# Side-chain recognition in a minibinder for a HEPN domain protein

The target was a HEPN domain-containing protein from Umezawaea, possibly a single domain of it: MDSATATAIQDEVAERLVFANGLLSAVRLPGGIWPRCCVWLLRTALERTVSAVLRSHDEPDTSPRTDLLTLPLYADPRIASATSRLWEALTRVANHQDYELAPTAAELRKWHTEAVRTTTALFAEVDTAAR

The starting design was an 80-residue minibinder: MKKRNVDIEITDVTLVRDGDVLILTIEMRVSDLDGGDDKELEVEFEIKGNLEKAIESAKFYLELFPKVMKEFFAENDVLN

Predicted complex (target, then binder):
């Protein structure tokens, strides 16, 4: 993966996280869709970051779950574990299986903070691989 | 859920001072290009800071809302 592609992905991830922060600060969101949009923004930000790490190490394009299983080979195991747990939490909310309640604003803010920390750390791995 | 092909049109933008904050309101129409009904959405942001920062924030959201929401609705079935 070349440097321009890595930078473009990093910029997109940053845009999603800034956008999610804006929605968390919004006063009125019609239809109550904002928690679902926030969850989706955070989840896709993680997925694209994890994929970028693996593609920078020449891993083949797979699924987010498979990428997360592979991630500890290329990143600090603590960061990889935190990323996987966050992704699983966001996925459970996104799927709406037996979950009747939207996540709280506090949960969303916590998940946003974790997403910023993990994606920042993971992009450091992309920069190292590009060297 | 199936991906939906939608078009996002910003239909109104206002920026109004309310005390120590600025309120940015963005209204948009979501059109289901596969024949579903149009939907109207509105969001309000509180922006702390001076007017210059508020305008910068408004430009950011105006540029990204159509792109982000088009993708969101294409991947999520939330139009009821």
């Amino acid at each position: 993966m070349d440097s321009a592609t890595a930078t473009a992905i990093q910029d997109e991830v940053a845009e999603r996280l800034v956008f999610a922060n804006g929605l968390l600060s919004a006063v009125r969101l019609p239809g109550g869709i904002w928690p679902r949009c926030c969850v989706w923004l955070l989840r896709t930000a993680l997925e694209r970051t994890v994929s970028a790490v693996l593609r920078s190490h020449d891993e083949p394009d797979t699924s987010p779950r498979t990428d997360l299983l592979t991630l500890p080979l290329y990143a600090d195991p603590r960061i990889a574990s935190a990323t996987s747990r966050l992704w699983e939490a966001l996925t459970r909310v996104a799927n709406h299986q037996d979950y009747e309640l939207a996540p709280t604003a506090a949960e969303l803010r916590k998940w946003h903070t974790e997403a910023v920390r993990t994606t920042t750390a993971l992009f450091a791995e992309v920069d190292t691989a590009a060297r | 859920m199936k991906k939906r092909n939608v078009d996002i049109e910003i239909t109104d933008v206002t920026l109004v001072r309310d005390g120590d904050v600025l309120i940015l309101t963005i209204e948009m129409r979501v059109s289901d290009l596969d024949g579903g009904d149009d939907k109207e959405l509105e969001v309000e942001f509180e922006i702390k800071g001076n007017l210059e920062k508020a305008i910068e924030s408004a430009k950011f959201y105006l540029e990204l809302f159509p792109k982000v929401m088009k993708e969101f609705f294409a991947e999520n079935d939330v139009l009821n």

The site was largely helical. Target V18, F19 and G22 offered a nonpolar patch, with the charged E12, E15 and R16 nearby and a second patch around I33, R36, C37 and W40. The binder laid its helix across both, while its third strand reached target G22 and the loop residue V27.

All structures and binding outcomes were computed, not measured. Each variant was made from, and compared with, the best design so far, called the working design.

## Y61F

Carrying Y61F, the binder was about unchanged in predicted binding, and the edit was not kept. In the binder's helix, Y61 had rested against target F19 and G22. Phenylalanine preserved both contacts and added L23, suggesting that the hydroxyl was dispensable in this setting.

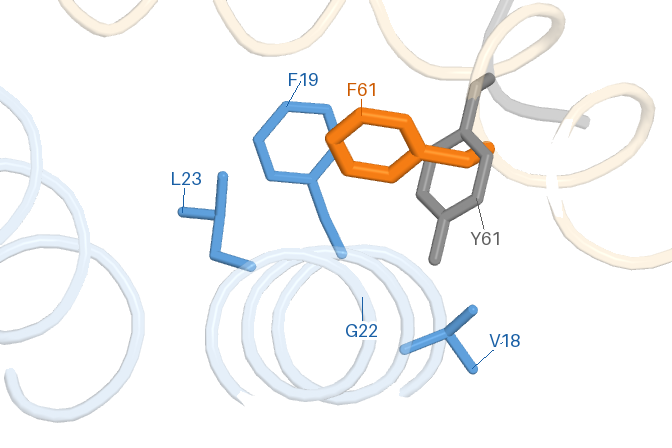
Y61F beside target V18, F19, G22 and L23, with the old side chain gray, the new one orange and the target's residues blue. In every panel, a dashed line is a polar contact in that particular model; the discussion ignores those that don't recur across predictions.

## Y61H

I'd call Y61H a loser for predicted binding, and it was dropped. Histidine still met target F19 but no longer reached G22. Its smaller, more polar ring probably covered this nonpolar surface less well.

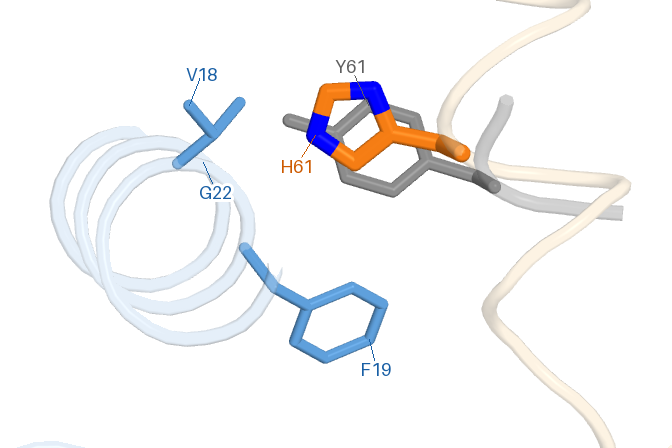
Y61H with target V18, F19 and G22.

## F45I and V68A

The expected effect of F45I with V68A on affinity was strongly detrimental. Binder F45, on the third strand, had lain over target G22, and helix residue V68 against F19. With both side chains shortened, no reliable complex emerged. Lost nonpolar packing was a plausible cause, though neither edit could be singled out.

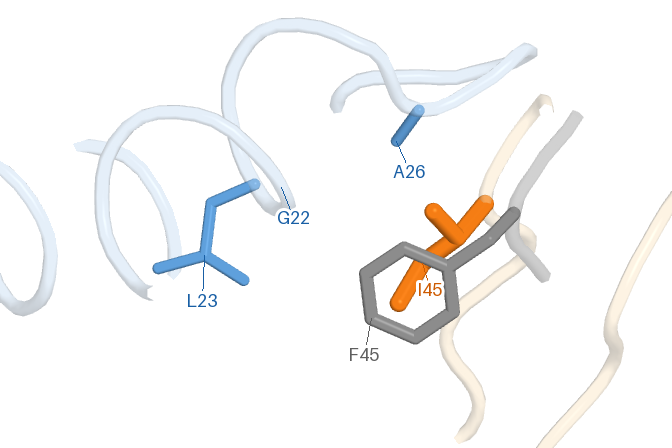
F45I with target G22, L23 and A26.

## F72K and E75D

With F72K and E75D in its helix, the binder was severely impaired in modelled binding, and could not be placed with confidence. Binder F72 had packed against target R36, C37 and W40, while E75 hydrogen-bonded to W40. Lysine would bring positive charge near an arginine, and aspartate would shorten the reach to W40; either might have contributed.

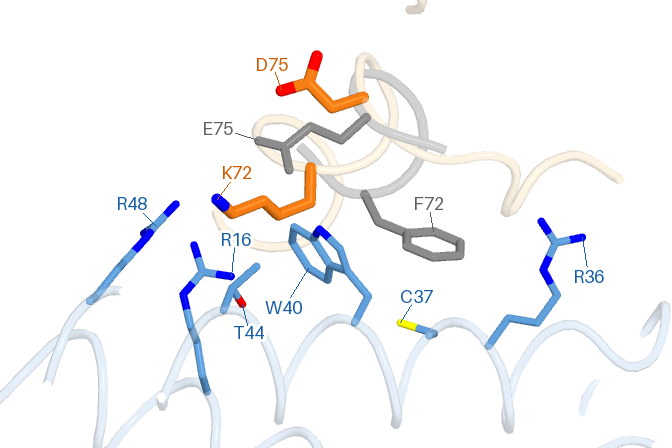
F72K and E75D laid onto the earlier design's pose, with target R16, R36, C37, W40, T44 and R48.

## E44Y

I'd rate E44Y neutral for predicted binding, so the working design stood. This binder strand position hydrogen-bonded to target V27 backbone to backbone, a link that survived the exchange. Tyrosine also leaned on target R28, without evident benefit.

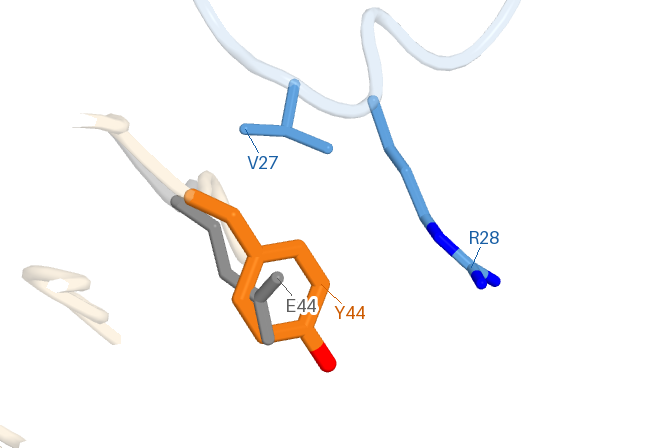
E44Y with target V27 and R28.

## F45N

The computed effect of F45N on affinity was detrimental. Asparagine traded the binder's packing on target G22 for a hydrogen bond to that residue's backbone and a contact with A26. Glycine leaves room for a ring to lie close to a helix, and a polar bond apparently could not replace that fit.

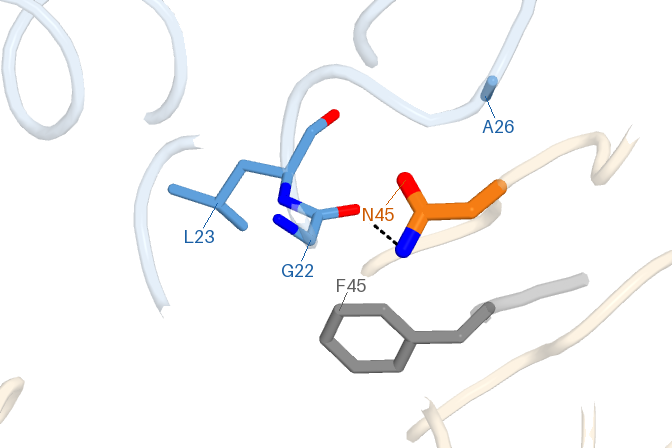
F45N with target G22, L23 and A26.

## E42D and Y61V

Carrying E42D and Y61V, the binder was predicted to bind less well. Binder E42, on the third strand, had only grazed target P30, and aspartate made no lasting contact. Valine at 61 scarcely reached target F19 and G22. Losing the ring seemed the likelier cause, in keeping with Y61H, but the edits were not separated.

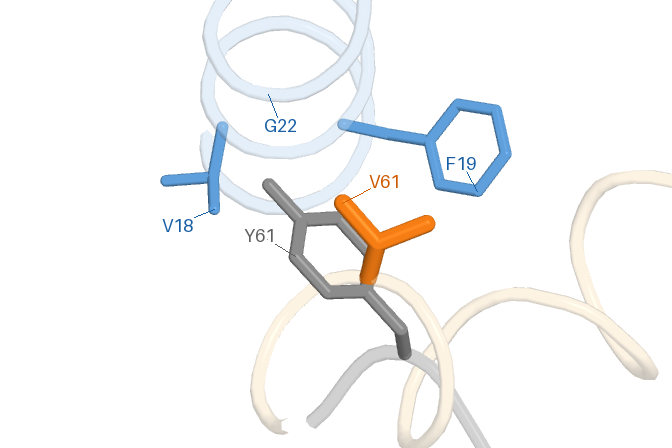
Y61V with target V18, F19 and G22.

## E46D and E71P

I'd count E46D with E71P a loser for modelled binding. On the strand, binder D46 kept the contact with target V27. In the helix, P71 still touched target W40 but gave up the salt bridge to R16. Although a possible repulsion from target E12 also vanished, the lost bridge and proline's tendency to distort helices may have outweighed it.

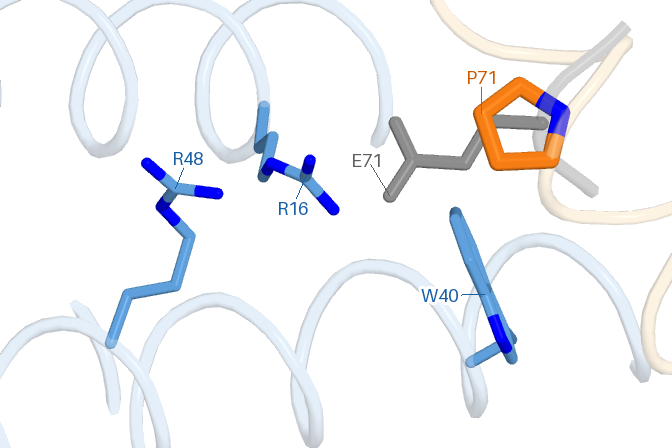
E71P with target R16, W40 and R48.

## V43H and V78L

Together, V43H and V78L had a detrimental effect on predicted affinity. Binder strand residue V43 had merely brushed target A26 and P30, whereas histidine hydrogen-bonded to the L23 backbone and packed against L23, P30 and W34. In the binder's loop, L78 retained the contact with target R36. These richer contacts did not explain the decline.

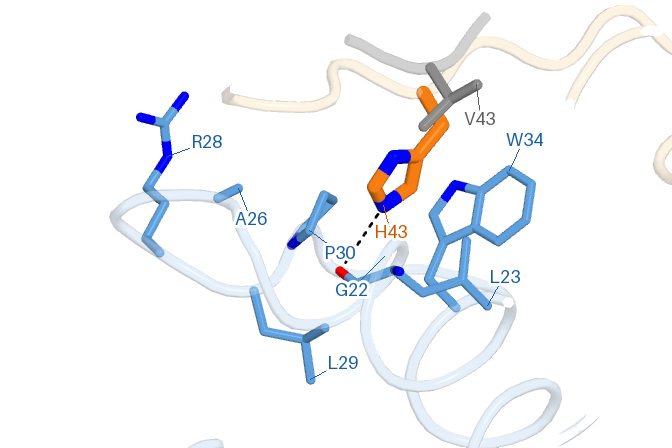
V43H with target G22, L23, A26, R28, L29, P30 and W34.

## E42D and F72Y

With E42D and F72Y, the binder was greatly weakened in computed binding. Binder D42 stayed peripheral. Tyrosine at 72 kept target C37 and W40 but exchanged R36 for I33, and binder V78 lost R36 as well. The hydroxyl may have fitted poorly in this patch, although E42D could have shared the blame.

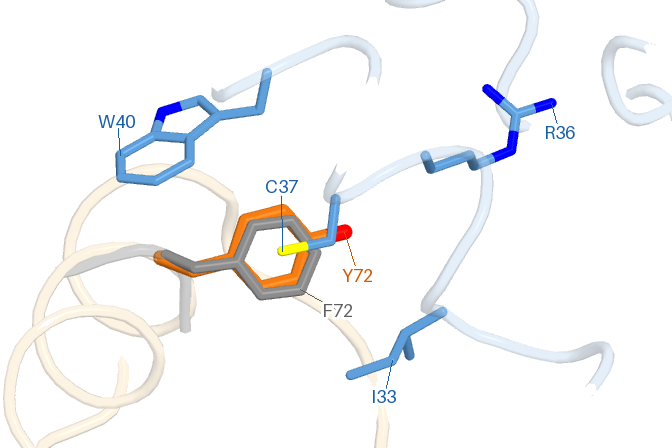
F72Y with target I33, R36, C37 and W40.

## M28F and K39Y

I'd call M28F with K39Y a winner for predicted binding, and both entered the working design. Neither original binder residue had held a steady contact. F28, on the second strand, now packed against target W34, while Y39, on the third, remained uninvolved. Binder V43 also gained W34, and F45 and M69 gained target F19, though binder L41 left target I33. The new aromatic pairing was the likelier source of the gain, but was not tested alone.

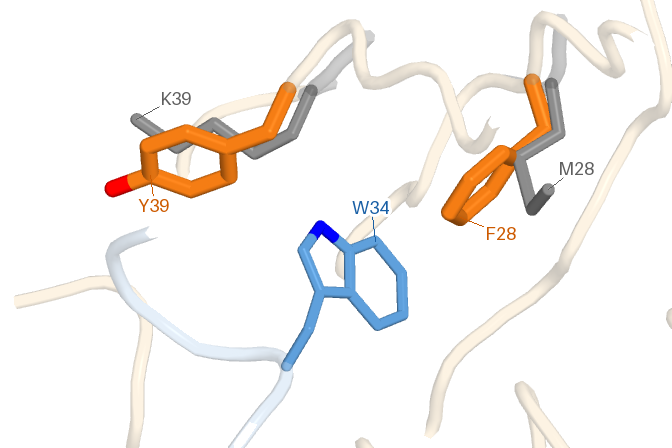
M28F and K39Y with target W34.

## E75R and D77Y

The modelled effect of E75R with D77Y on affinity was severely detrimental. Binder E75 had hydrogen-bonded to target W40, and loop residue D77 had lightly touched R36. Neither replacement engaged the target, and binder V78 lost R36. Arginine cannot accept a hydrogen bond from tryptophan as glutamate can, and removing two acids near R36 may have compounded the loss.

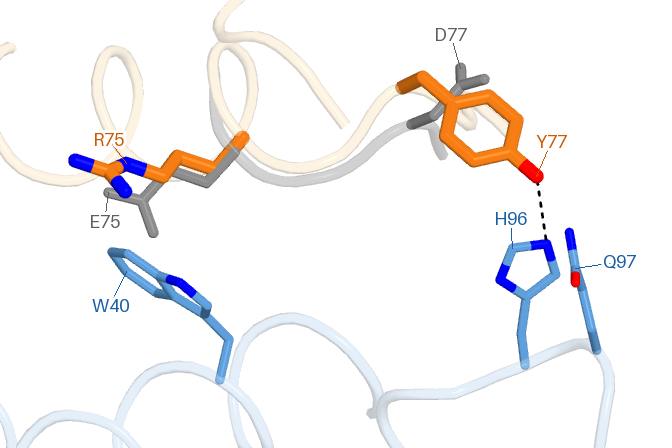
E75R and D77Y with target W40, H96 and Q97.

## M69F

Carrying M69F, the binder was heavily impaired in predicted binding. Helix residue M69 had touched target F19 and W34. Phenylalanine kept both and added C37, but binder F45 lost F19. A rigid ring may have crowded a space that flexible methionine filled comfortably.

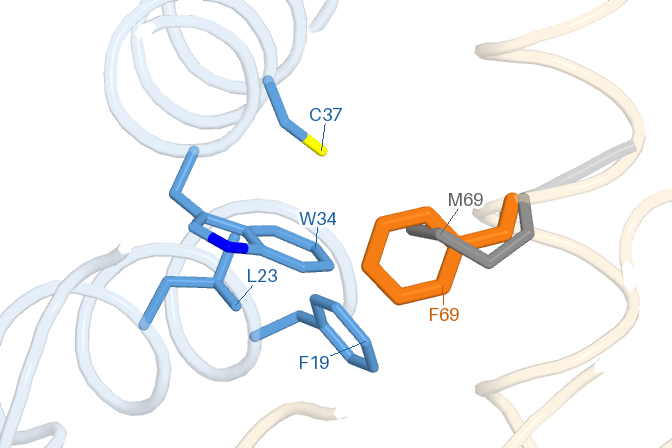
M69F with target F19, L23, W34 and C37.

## E46D and E71P in the updated design

I'd judge E46D with E71P a heavy loser for computed binding in this background. Binder E46 had been resting on target S25 and A26, and E71 on W40 with its salt bridge to R16. This time the variant yielded no dependable pose. The helix proline was again a suspect, but its share remained unknown.

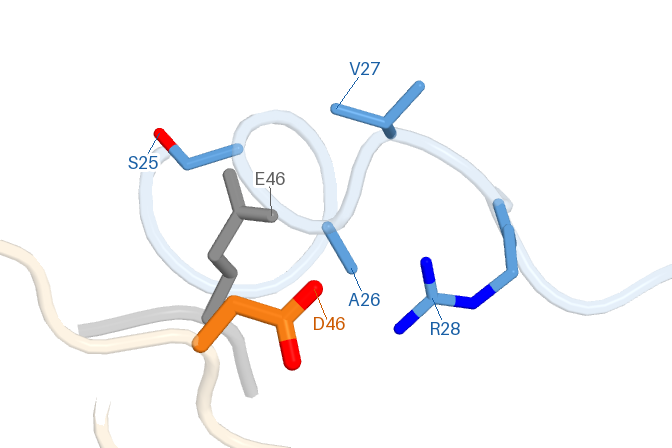
E46D laid onto the earlier design's pose, with target S25, A26, V27 and R28.

## F60Y

The expected effect of F60Y on affinity was beneficial, and it joined the working design. Binder helix residue F60 had touched target E15 and V18; tyrosine kept only V18. Meanwhile binder K67 regained a salt bridge to E15, N76 reached target W40, and Y61 shifted from target F19 to V18. The gain may have come from this resettling, since no hydrogen bond from the new hydroxyl to the target appeared.

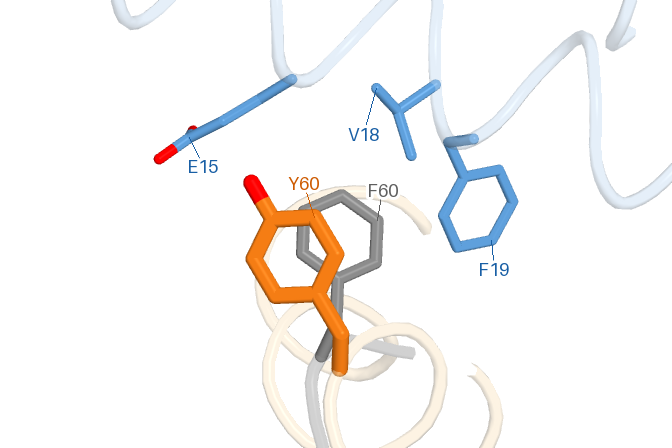
F60Y with target E15, V18 and F19.

## Y61F beside Y60

Carrying Y61F, the binder was now poorer in predicted binding. The ring moved from target V18 to F19 while keeping G22, and binder F45 lost F19 as E46 lost target A26. The same edit had earlier been neutral, so the value of tyrosine here evidently depended on the surrounding packing.

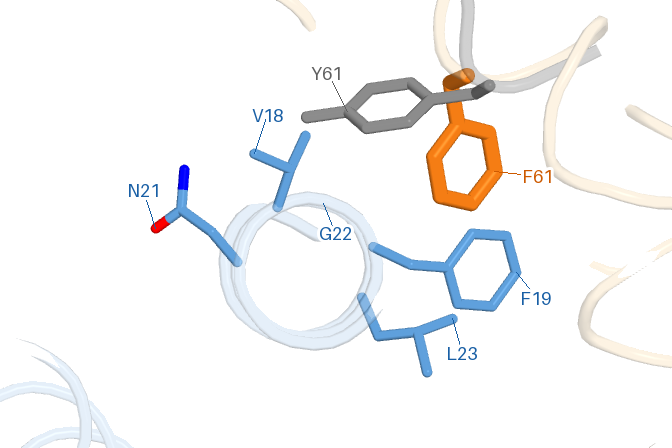
Y61F with target V18, F19, N21, G22 and L23.

## E44P and Y61F

I'd call E44P with Y61F a loser for modelled binding. Binder position 44 had no steady contact by now, and proline added none. F61 again left target V18, settling on F19, G22 and L23, and binder F45 again lost F19. The resemblance to Y61F alone suggested that this edit was enough to explain the decline.

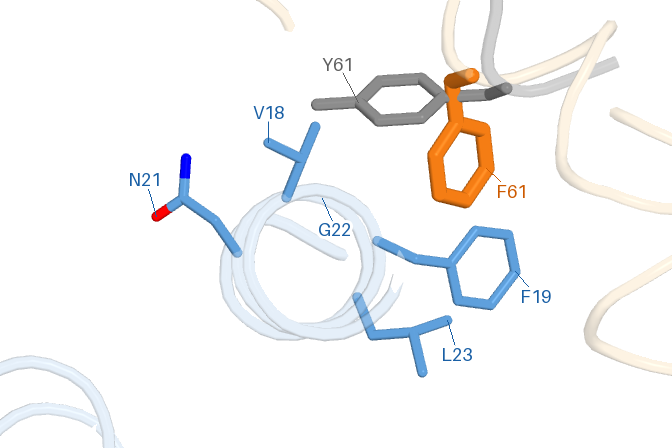
Y61F, from the variant also carrying E44P, with target V18, F19, N21, G22 and L23.

## F28I and V78D

The predicted effect of F28I with V78D on affinity was strongly detrimental. Isoleucine at binder position 28 lost target W34. Aspartate at 78 formed a salt bridge with target R36 in place of valine's packing on I33 and R36. An exposed ion pair probably could not repay the nonpolar contacts lost at both positions.

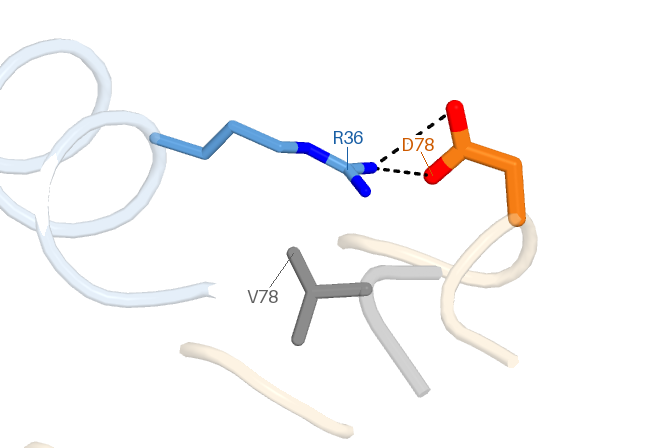
V78D beside target R36, with the old binder laid onto the new pose.

## E44P and V68F

With E44P and V68F, the binder was improved in computed binding, and both edits were kept. Binder P44 made no steady contact. Where V68 had reached only target F19, phenylalanine spread across target E15, R16, F19 and L41. The ring probably filled spare room, lying against hydrophobic residues and the carbon stems of charged ones, though V68F was never tried alone.

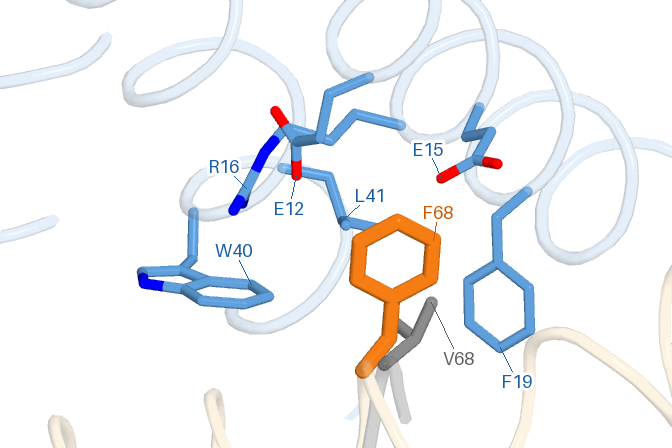
V68F with target E12, E15, R16, F19, W40 and L41.

## The resulting design

The best design combined M28F, K39Y, E44P, F60Y and V68F. It was predicted to bind far better than the start, with a confidently modelled interface.

Its sequence was: MKKRNVDIEITDVTLVRDGDVLILTIEFRVSDLDGGDDYELEVPFEIKGNLEKAIESAKYYLELFPKFMKEFFAENDVLN

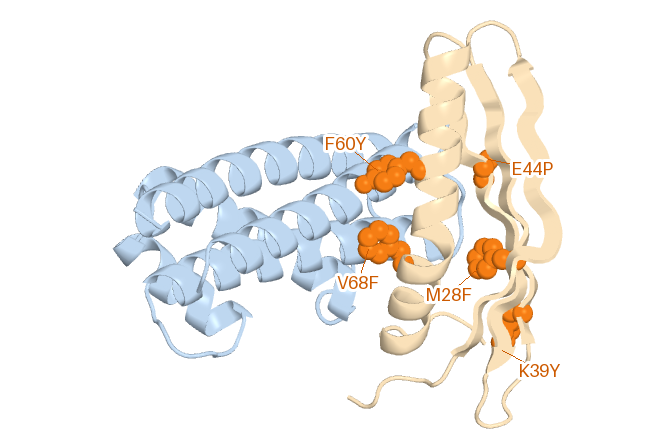
The whole final complex, with the target pale blue, the binder pale orange and side chains that differ from the start as orange spheres.

## What the target wants from a binder

The predictions favored broad nonpolar cover, much of it aromatic. Around target V18, F19 and G22, this meant phenylalanine at binder positions 45 and 68 and tyrosine at 60 and 61, supported by L64 and F65. At the second patch, binder F28 and V43 met target W34, F72 lay against R36, C37 and W40, and V78 covered I33 and R36. Between the patches, flexible methionine suited position 69.

The favored designs also retained polar partners at the rim: binder K67 for target E15, E71 for R16 and R48, and E75 for W40. Binder Y39 and P44 came along without direct contacts or demonstrated benefits of their own.

The predictions argued against smaller or more polar replacements for the rings at 45 and 61, and against phenylalanine at 69. Less certainly, because the edits came in pairs, they disfavored altering F72 or E75, putting proline at helix position 71, and giving up nonpolar packing at 28 and 78. Extra contacts alone were a poor guide; the favored side chains appeared to add cover while leaving their neighbors well seated.